# Reading a minibinder's interface with archease

Target, archease from Actinomycetes (possibly a single domain): MGRRPARGHRRVPHTADVRIEAWAPDREGCVAQAVAALVDSFVDPGRAEPDGRAAFRLPAGEDPDLLVGVLDEVIFRLETEGVLPLATEVRPTDDGGLRVEWRIVHADAVEATGAVPKAVSLHGLRFAPDGDGWSCAVTLDV

Starting minibinder, 66 residues: VSEEEFEYYKDRFDKTKKRFLDFKDRYKENPNSPIVKYRLERILEELIFYLKKLIFLKIYYIIKKN

The two are predicted to dock like this:
Amino acid sequence: MGRRPARGHRRVPHTADVRIEAWAPDREGCVAQAVAALVDSFVDPGRAEPDGRAAFRLPAGEDPDLLVGVLDEVIFRLETEGVLPLATEVRPTDDGGLRVEWRIVHADAVEATGAVPKAVSLHGLRFAPDGDGWSCAVTLDV
Amino acid sequence: VSEEEFEYYKDRFDKTKKRFLDFKDRYKENPNSPIVKYRLERILEELIFYLKKLIFLKIYYIIKKN
């Protein structure tokens, strides 16, 4: 059985829902990979280049709640502003939260390849240290 | 078509309302968690966004009909 790369993500088949997995050497990198996995589950960015920026902060909390908070923001901004992140940087804040910085593109500039997620499900949610790094598994309601 | 758009936002509103109520119950178990409060407030903002869409579409339909 081969060793997975130091960071990455993939889509896991599920019945009516979509399941994604992501991993990275640290917690913040794993969050960034989870954002990439979410976007990749329904979009092919092709050669699209970012044409804007966004940033937000989450307050202190437990790691799974922080992860879902970031993923919820992807879906919310897609619905309300029509934008998607093409690049994600995540940093911890001094108060135990997260700061997220995105390079964004308008959703009409990328090609849809799957069902647009409507919400992040808490069913089967996992986000924790995994070996020498971190990993997560997330179910999306589509 | 505005009827299809109304049905879309009605469905989104109903599902988001369910998410809000379910999450509110979870929040009662974690009243001091800043991230839980933040997430509840963001779900509420989403609900308000859909409600505004439904109100706008209802008014538009009434005006167009006349």

The site runs along a largely acidic target helix bearing Asp65, Asp72, Glu73, Phe76 and Glu79. Beside it lie the target's Leu58–Gly61 stretch and a strand carrying Lys118 and Ala119. The binder meets this surface with two helices. Below, target residues are always labelled as such, and all others belong to the binder.

All structures and binding outcomes here come from computation, and none has been measured. Each mutant is made from, and compared with, the working design, meaning the best so far.

## 1. Mutant p.Arg12Trp/p.Arg19Val/p.Pro34Ile/p.Glu45Met

What happens when both helices become more hydrophobic?

Prediction: The mutant ranks far worse. No reliable binding arrangement emerges. Arg12 had hydrogen-bonded to the backbone of target Lys118, and Pro34 had rested against target Pro59. Either loss could matter, but the swaps cannot be separated.

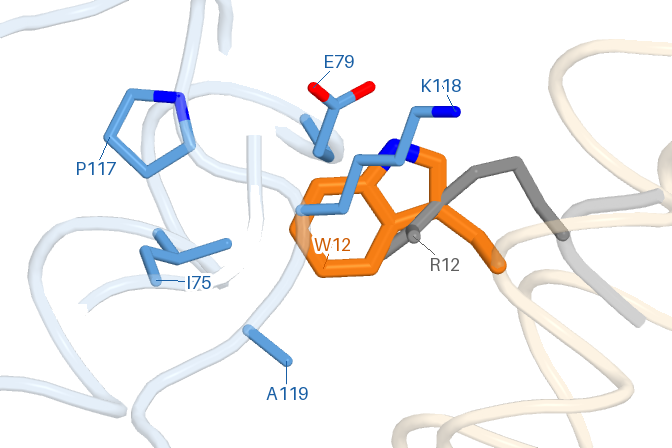
The p.Arg12Trp swap near target Glu79 and Lys118, with the old side chain gray, the new one orange and target residues blue. Dashes in these pictures mark polar contacts in a single prediction; the text counts only contacts that most of the models share.

## 2. Mutant p.Tyr8Ser/p.Lys15Arg/p.Arg19Leu/p.Glu46Tyr

What if helix 1 is remodelled while helix 2 receives a tyrosine?

Prediction: This is expected to hurt. The binder shifts, with Arg15 pairing with target Glu79, and Leu19 and Tyr46 meeting target Phe76. However, Ser8 lacks tyrosine's hydrogen bond to target Glu79, and Arg12 leaves target Lys118.

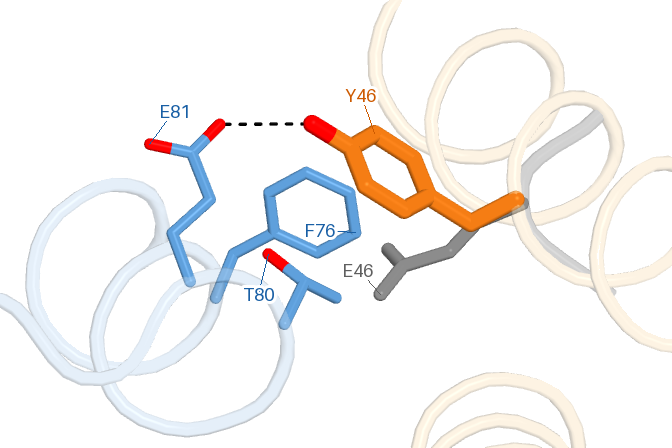
The p.Glu46Tyr swap near target Phe76, Thr80 and Glu81, with the old binder overlaid on the new pose.

## 3. Mutant p.Tyr38Ile/p.Arg39Asn/p.Arg42Tyr/p.Glu45Arg

How does rearranging helix 2's charges and rings play out?

Prediction: It ranks far worse, and its placement is uncertain. Arg39 had formed salt bridges with target Asp65 and Asp72, and Arg42 with target Glu73. Removing both plausibly spoils the match to this acidic helix.

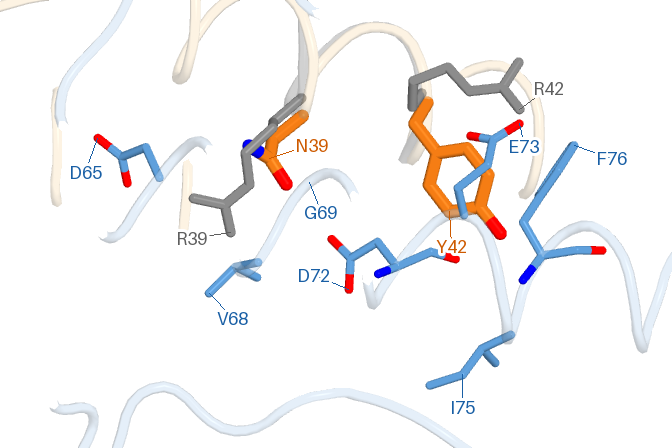
The p.Arg39Asn/p.Arg42Tyr swaps, overlaid on the earlier pose, near target Asp65, Asp72 and Glu73.

## 4. Mutant p.Glu46Tyr

What does this helix 2 tyrosine do alone?

Prediction: It ranks worse. The ring keeps glutamate's contact with target Phe76 and reaches target Glu79. Elsewhere, target Asp65 trades its salt bridge with Arg26 for a hydrogen bond with Tyr27. These mixed changes do not clearly explain the result.

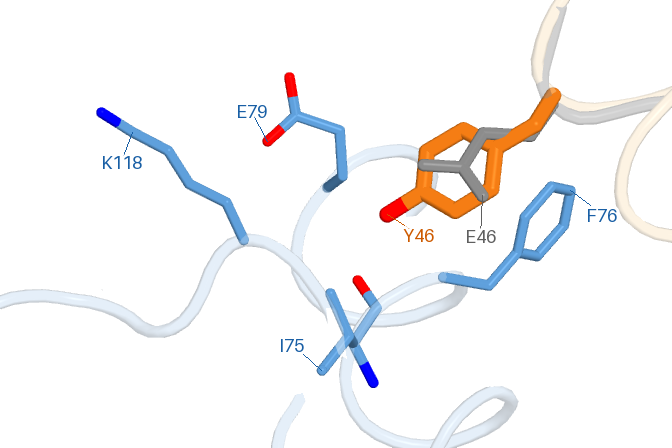
The p.Glu46Tyr swap beside target Phe76 and Glu79.

## 5. Mutant p.Ile35Ala

Does side-chain size matter near the start of helix 2?

Prediction: Alanine is expected to hurt greatly. Ile35 nestles among target Leu58–Gly61, Asp65 and Leu66. Alanine retains only the backbone hydrogen bond to target Ala60, suggesting that filling this niche matters.

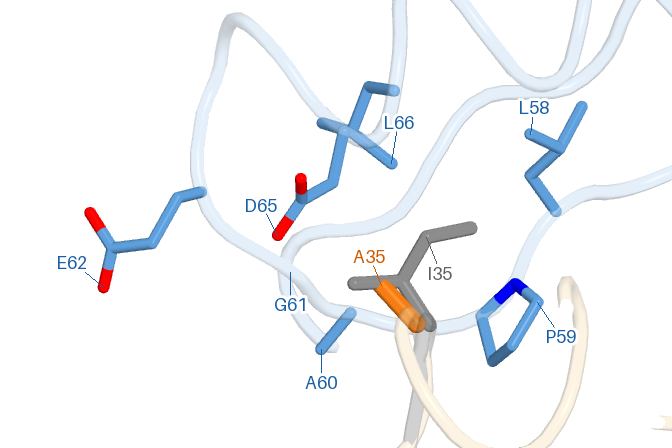
The p.Ile35Ala swap among target Leu58, Ala60 and Leu66.

## 6. Mutant p.Tyr9Lys/p.Arg12Trp/p.Arg26His/p.Ile35Leu

Suppose leucine takes position 35, alongside three helix 1 swaps?

Prediction: The result is far worse, with no dependable docking. The arginines that engaged target Lys118 and Asp65 are gone too, so leucine cannot be singled out.

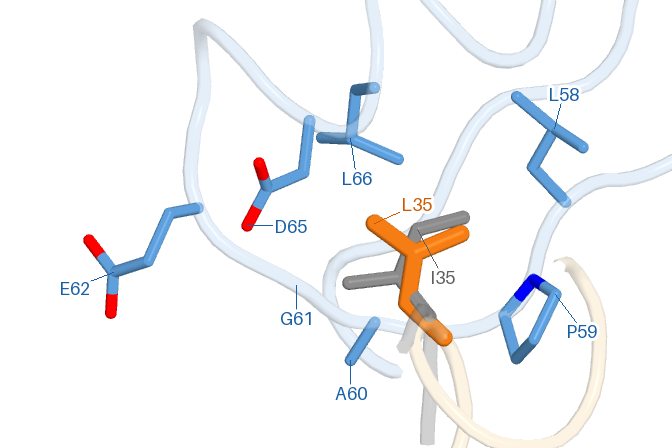
The p.Ile35Leu swap near target Leu58, Asp65 and Leu66.

## 7. Mutant p.Tyr50Phe

What comes of removing a hydroxyl late in helix 2?

Prediction: It is expected to help, and Phe50 enters the working design. The ring still lies against target Glu79, which gains a salt bridge with Arg12. The hydroxyl had no hydrogen bond to the target, so the ring alone may suffice.

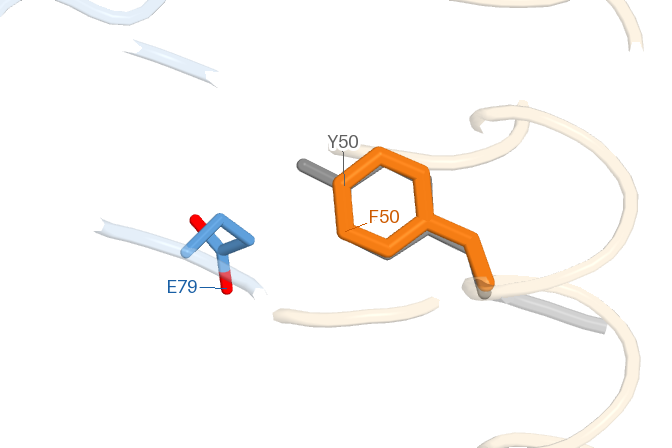
The p.Tyr50Phe swap beside target Glu79.

## 8. Mutant p.Arg12Gln/p.Pro34Ile/p.Glu45Tyr/p.Phe49Tyr

How does a neutral residue 12 fare with a revised helix 2?

Prediction: The mutant ranks far worse and cannot be placed with confidence. Glutamine cannot reproduce Arg12's salt bridge with target Glu79, and the proline that met target Pro59 is gone. Either may contribute.

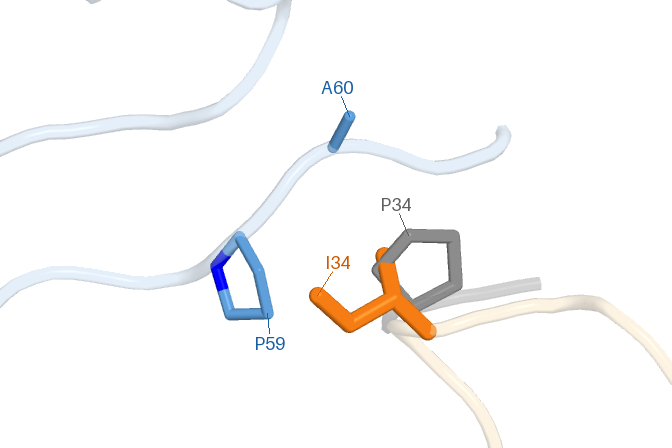
The p.Pro34Ile swap, overlaid on the earlier pose, near target Pro59 and Ala60.

## 9. Mutant p.Arg19Lys

Are two positive side chains interchangeable on helix 1?

Prediction: Lysine ranks worse. In the working design, Arg19 pairs with target Asp72 and touches target Ala119. Lysine keeps only the salt bridge, so the loss may lie in packing.

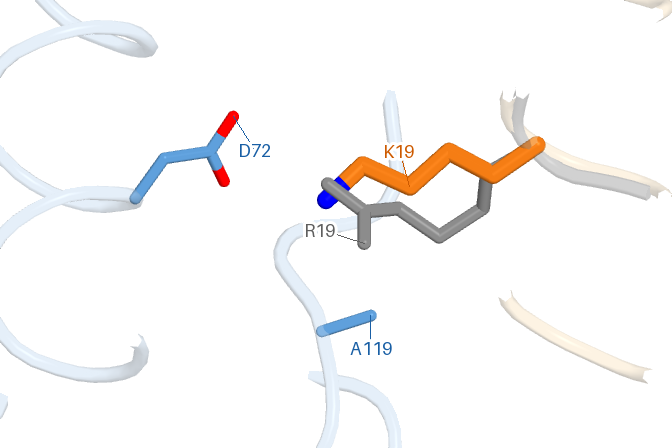
The p.Arg19Lys swap near target Asp72 and Ala119.

## 10. Mutant p.Ile35Tyr

What about an aromatic ring at position 35?

Prediction: This is expected to hurt badly. Tyrosine hydrogen-bonds to the backbone of target Asp65, but loses target Leu58 and Leu66 and the backbone bond to target Ala60. It is probably too bulky to sit as isoleucine does.

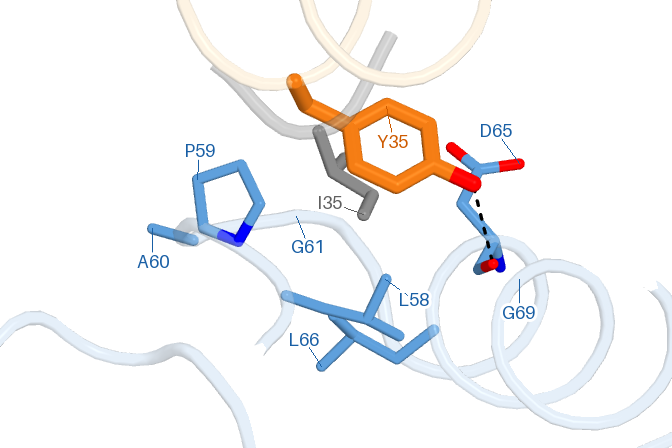
The p.Ile35Tyr swap among target Pro59, Gly61 and Asp65.

## 11. Mutant p.Arg26Tyr/p.Tyr38Ile/p.Glu45Lys/p.Phe49Tyr

What follows from redistributing tyrosines and reversing a charge?

Prediction: The ranking is far worse. Tyr26 only grazes target Asp65, formerly Arg26's salt-bridge partner. Ile38 misses target Leu58, and Ile35 loses its backbone bond to target Ala60. Tyr49's new hydrogen bond to the backbone of target Glu79 apparently cannot compensate.

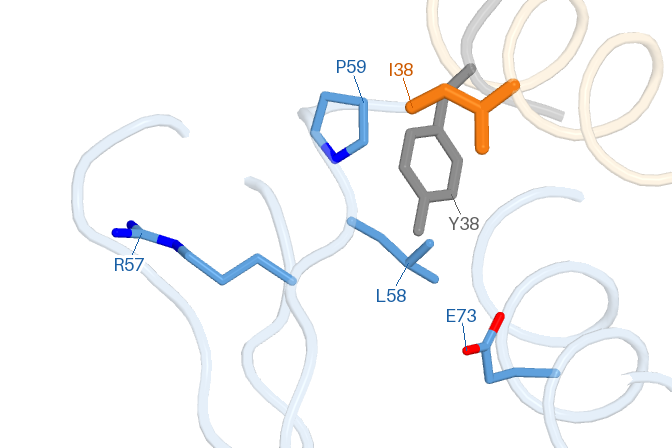
The p.Tyr38Ile swap beside target Leu58 and Pro59.

## 12. Mutant p.Ser33Phe/p.Pro34Trp/p.Tyr38Leu/p.Arg42Asn

What if large rings sit where the loop enters helix 2, with smaller residues beyond?

Prediction: This ranks far worse, yielding no convincing complex. The swaps replace residues that met target Leu58, Pro59, Glu73 and Phe76, leaving several possible causes.

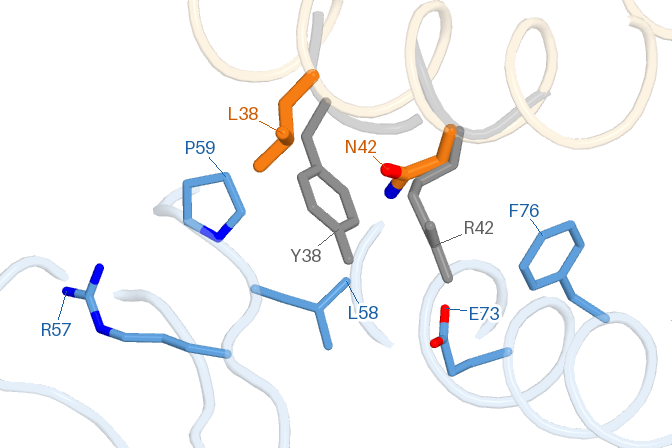
The p.Tyr38Leu/p.Arg42Asn swaps, overlaid on the earlier pose, near target Leu58, Glu73 and Phe76.

## 13. Mutant p.Arg42Leu

How does a lone hydrophobic swap midway along helix 2 fare?

Prediction: It is expected to hurt severely, and the binder's position becomes uncertain. Arg42 had paired with target Glu73 and leaned on target Phe76. Those interactions seem to outweigh any repulsion from nearby target Arg77.

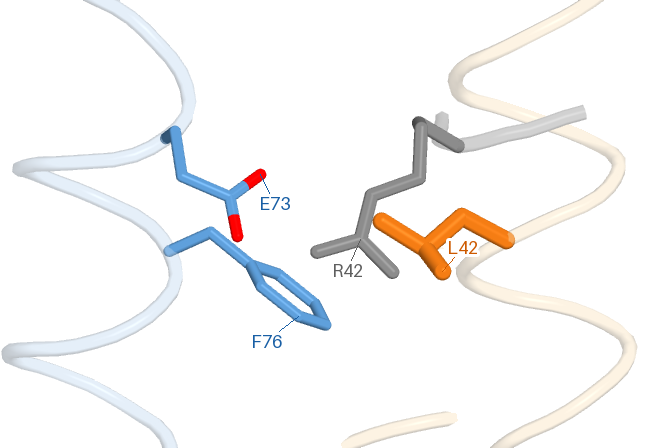
The p.Arg42Leu swap near target Glu73 and Phe76.

## 14. Mutant p.Tyr9Ile/p.Ile35Val/p.Glu46Arg/p.Phe50Lys

What do two new positive charges and two smaller side chains bring?

Prediction: They rank far worse together. Arg46 and Lys50 both pair with target Glu79, but Tyr8 loses its hold there, and Val35 falls short of target Leu58. New salt bridges may simply displace useful contacts.

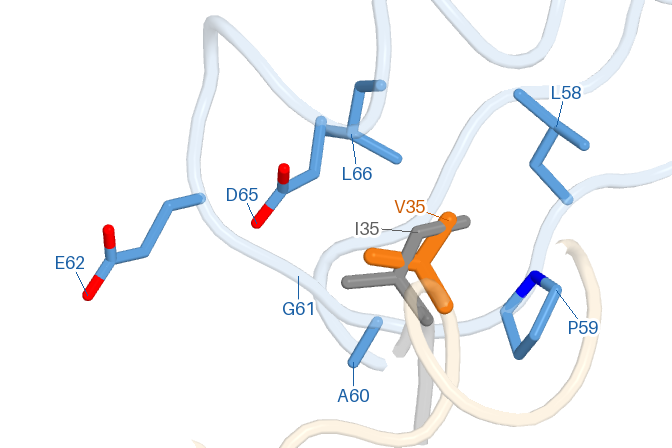
The p.Ile35Val swap among target Leu58, Ala60 and Leu66.

## 15. Mutant p.Lys15Phe/p.Arg19Lys/p.Arg39Ile/p.Glu46Tyr

What happens when Lys19 and Tyr46 return with two hydrophobic swaps?

Prediction: The mutant ranks better, and all four swaps join the working design. Unlike Lys15, Phe15 settles against target Lys118, Ala119 and Asp141. Ile39 gives up arginine's salt bridges but still meets target Asp65 and Val68. Lys19 holds target Asp72 and Ala119, while Tyr46 spans target Phe76, Glu79 and Thr80. Lys19 and Tyr46 each ranked worse alone, so context appears to matter, though no single swap can be credited.

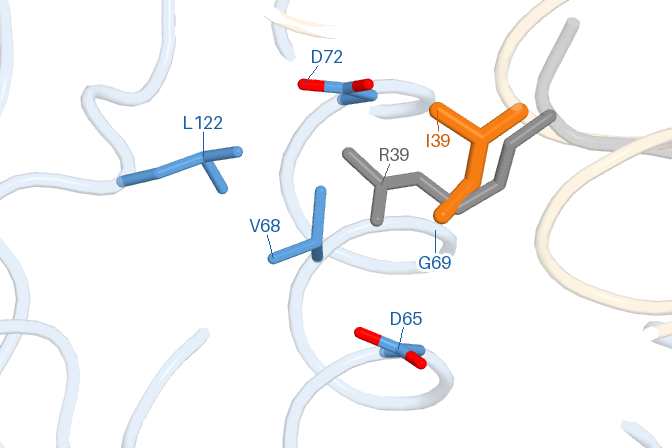
The p.Arg39Ile swap near target Asp65, Val68 and Asp72.

## 16. Mutant p.Tyr8Asn/p.Ser33Met/p.Ile35Lys/p.Phe50Ile

How does a charge at position 35 combine with a loop methionine and fewer rings?

Prediction: It ranks far worse. The binder docks differently, with Lys35 near target Glu79 and Lys118, while residues 8 and 50 leave target Glu79. Lysine's charge may be unsuited to isoleucine's partly hydrophobic niche.

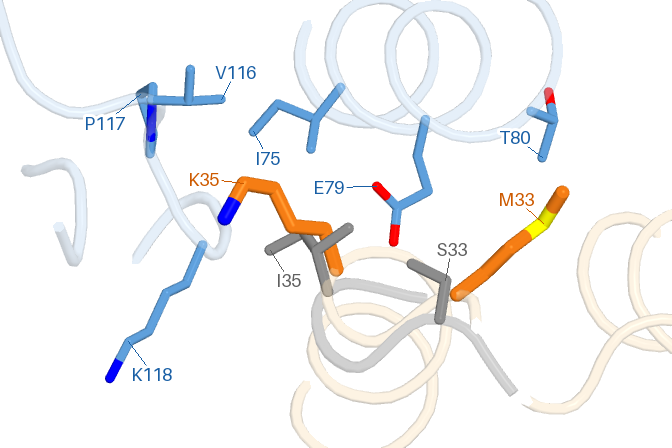
The p.Ser33Met/p.Ile35Lys swaps near target Glu79, Thr80 and Lys118, with the old binder overlaid on the new pose.

## What the target asks of a binder

The best design is mutant 15, which retains Phe50 and ranks far better than the start, with a confidently predicted interface: VSEEEFEYYKDRFDFTKKKFLDFKDRYKENPNSPIVKYILERILEYLIFFLKKLIFLKIYYIIKKN

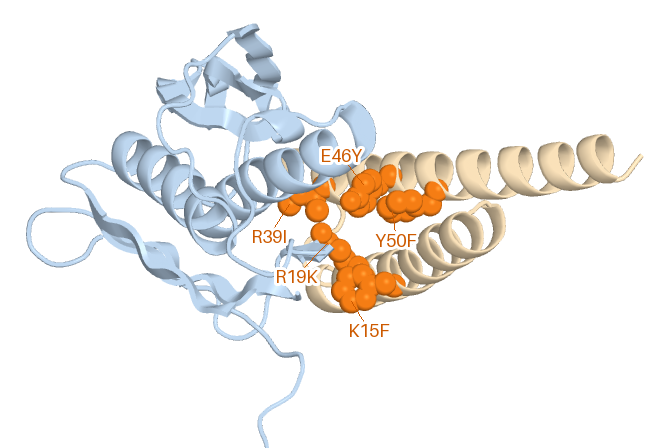
The final complex, with the target pale blue, the binder pale orange and side chains that differ from the start as orange spheres.

On helix 2, the predictions favor isoleucine at 35, fitted between target Leu58 and Leu66, and arginine at 42, paired with target Glu73. These have the clearest support from single swaps. Pro34 and Tyr38 cover target Pro59, while rings at 46, 49 and 50 gather around target Glu79, with phenylalanine preferred to tyrosine at 50.

On helix 1, the favored design keeps hydrogen bonds from Tyr8 to target Glu79 and from Arg12 to the backbone of target Lys118. Phe23, Arg26 and Tyr27 flank target Leu122. Aromatic Phe15, positive Lys19, hydrophobic Ile39 and Tyr46 are supported only as a set.

The predictions argue against alanine or tyrosine at 35, leucine at 42, and adding salt bridges at the expense of established contacts.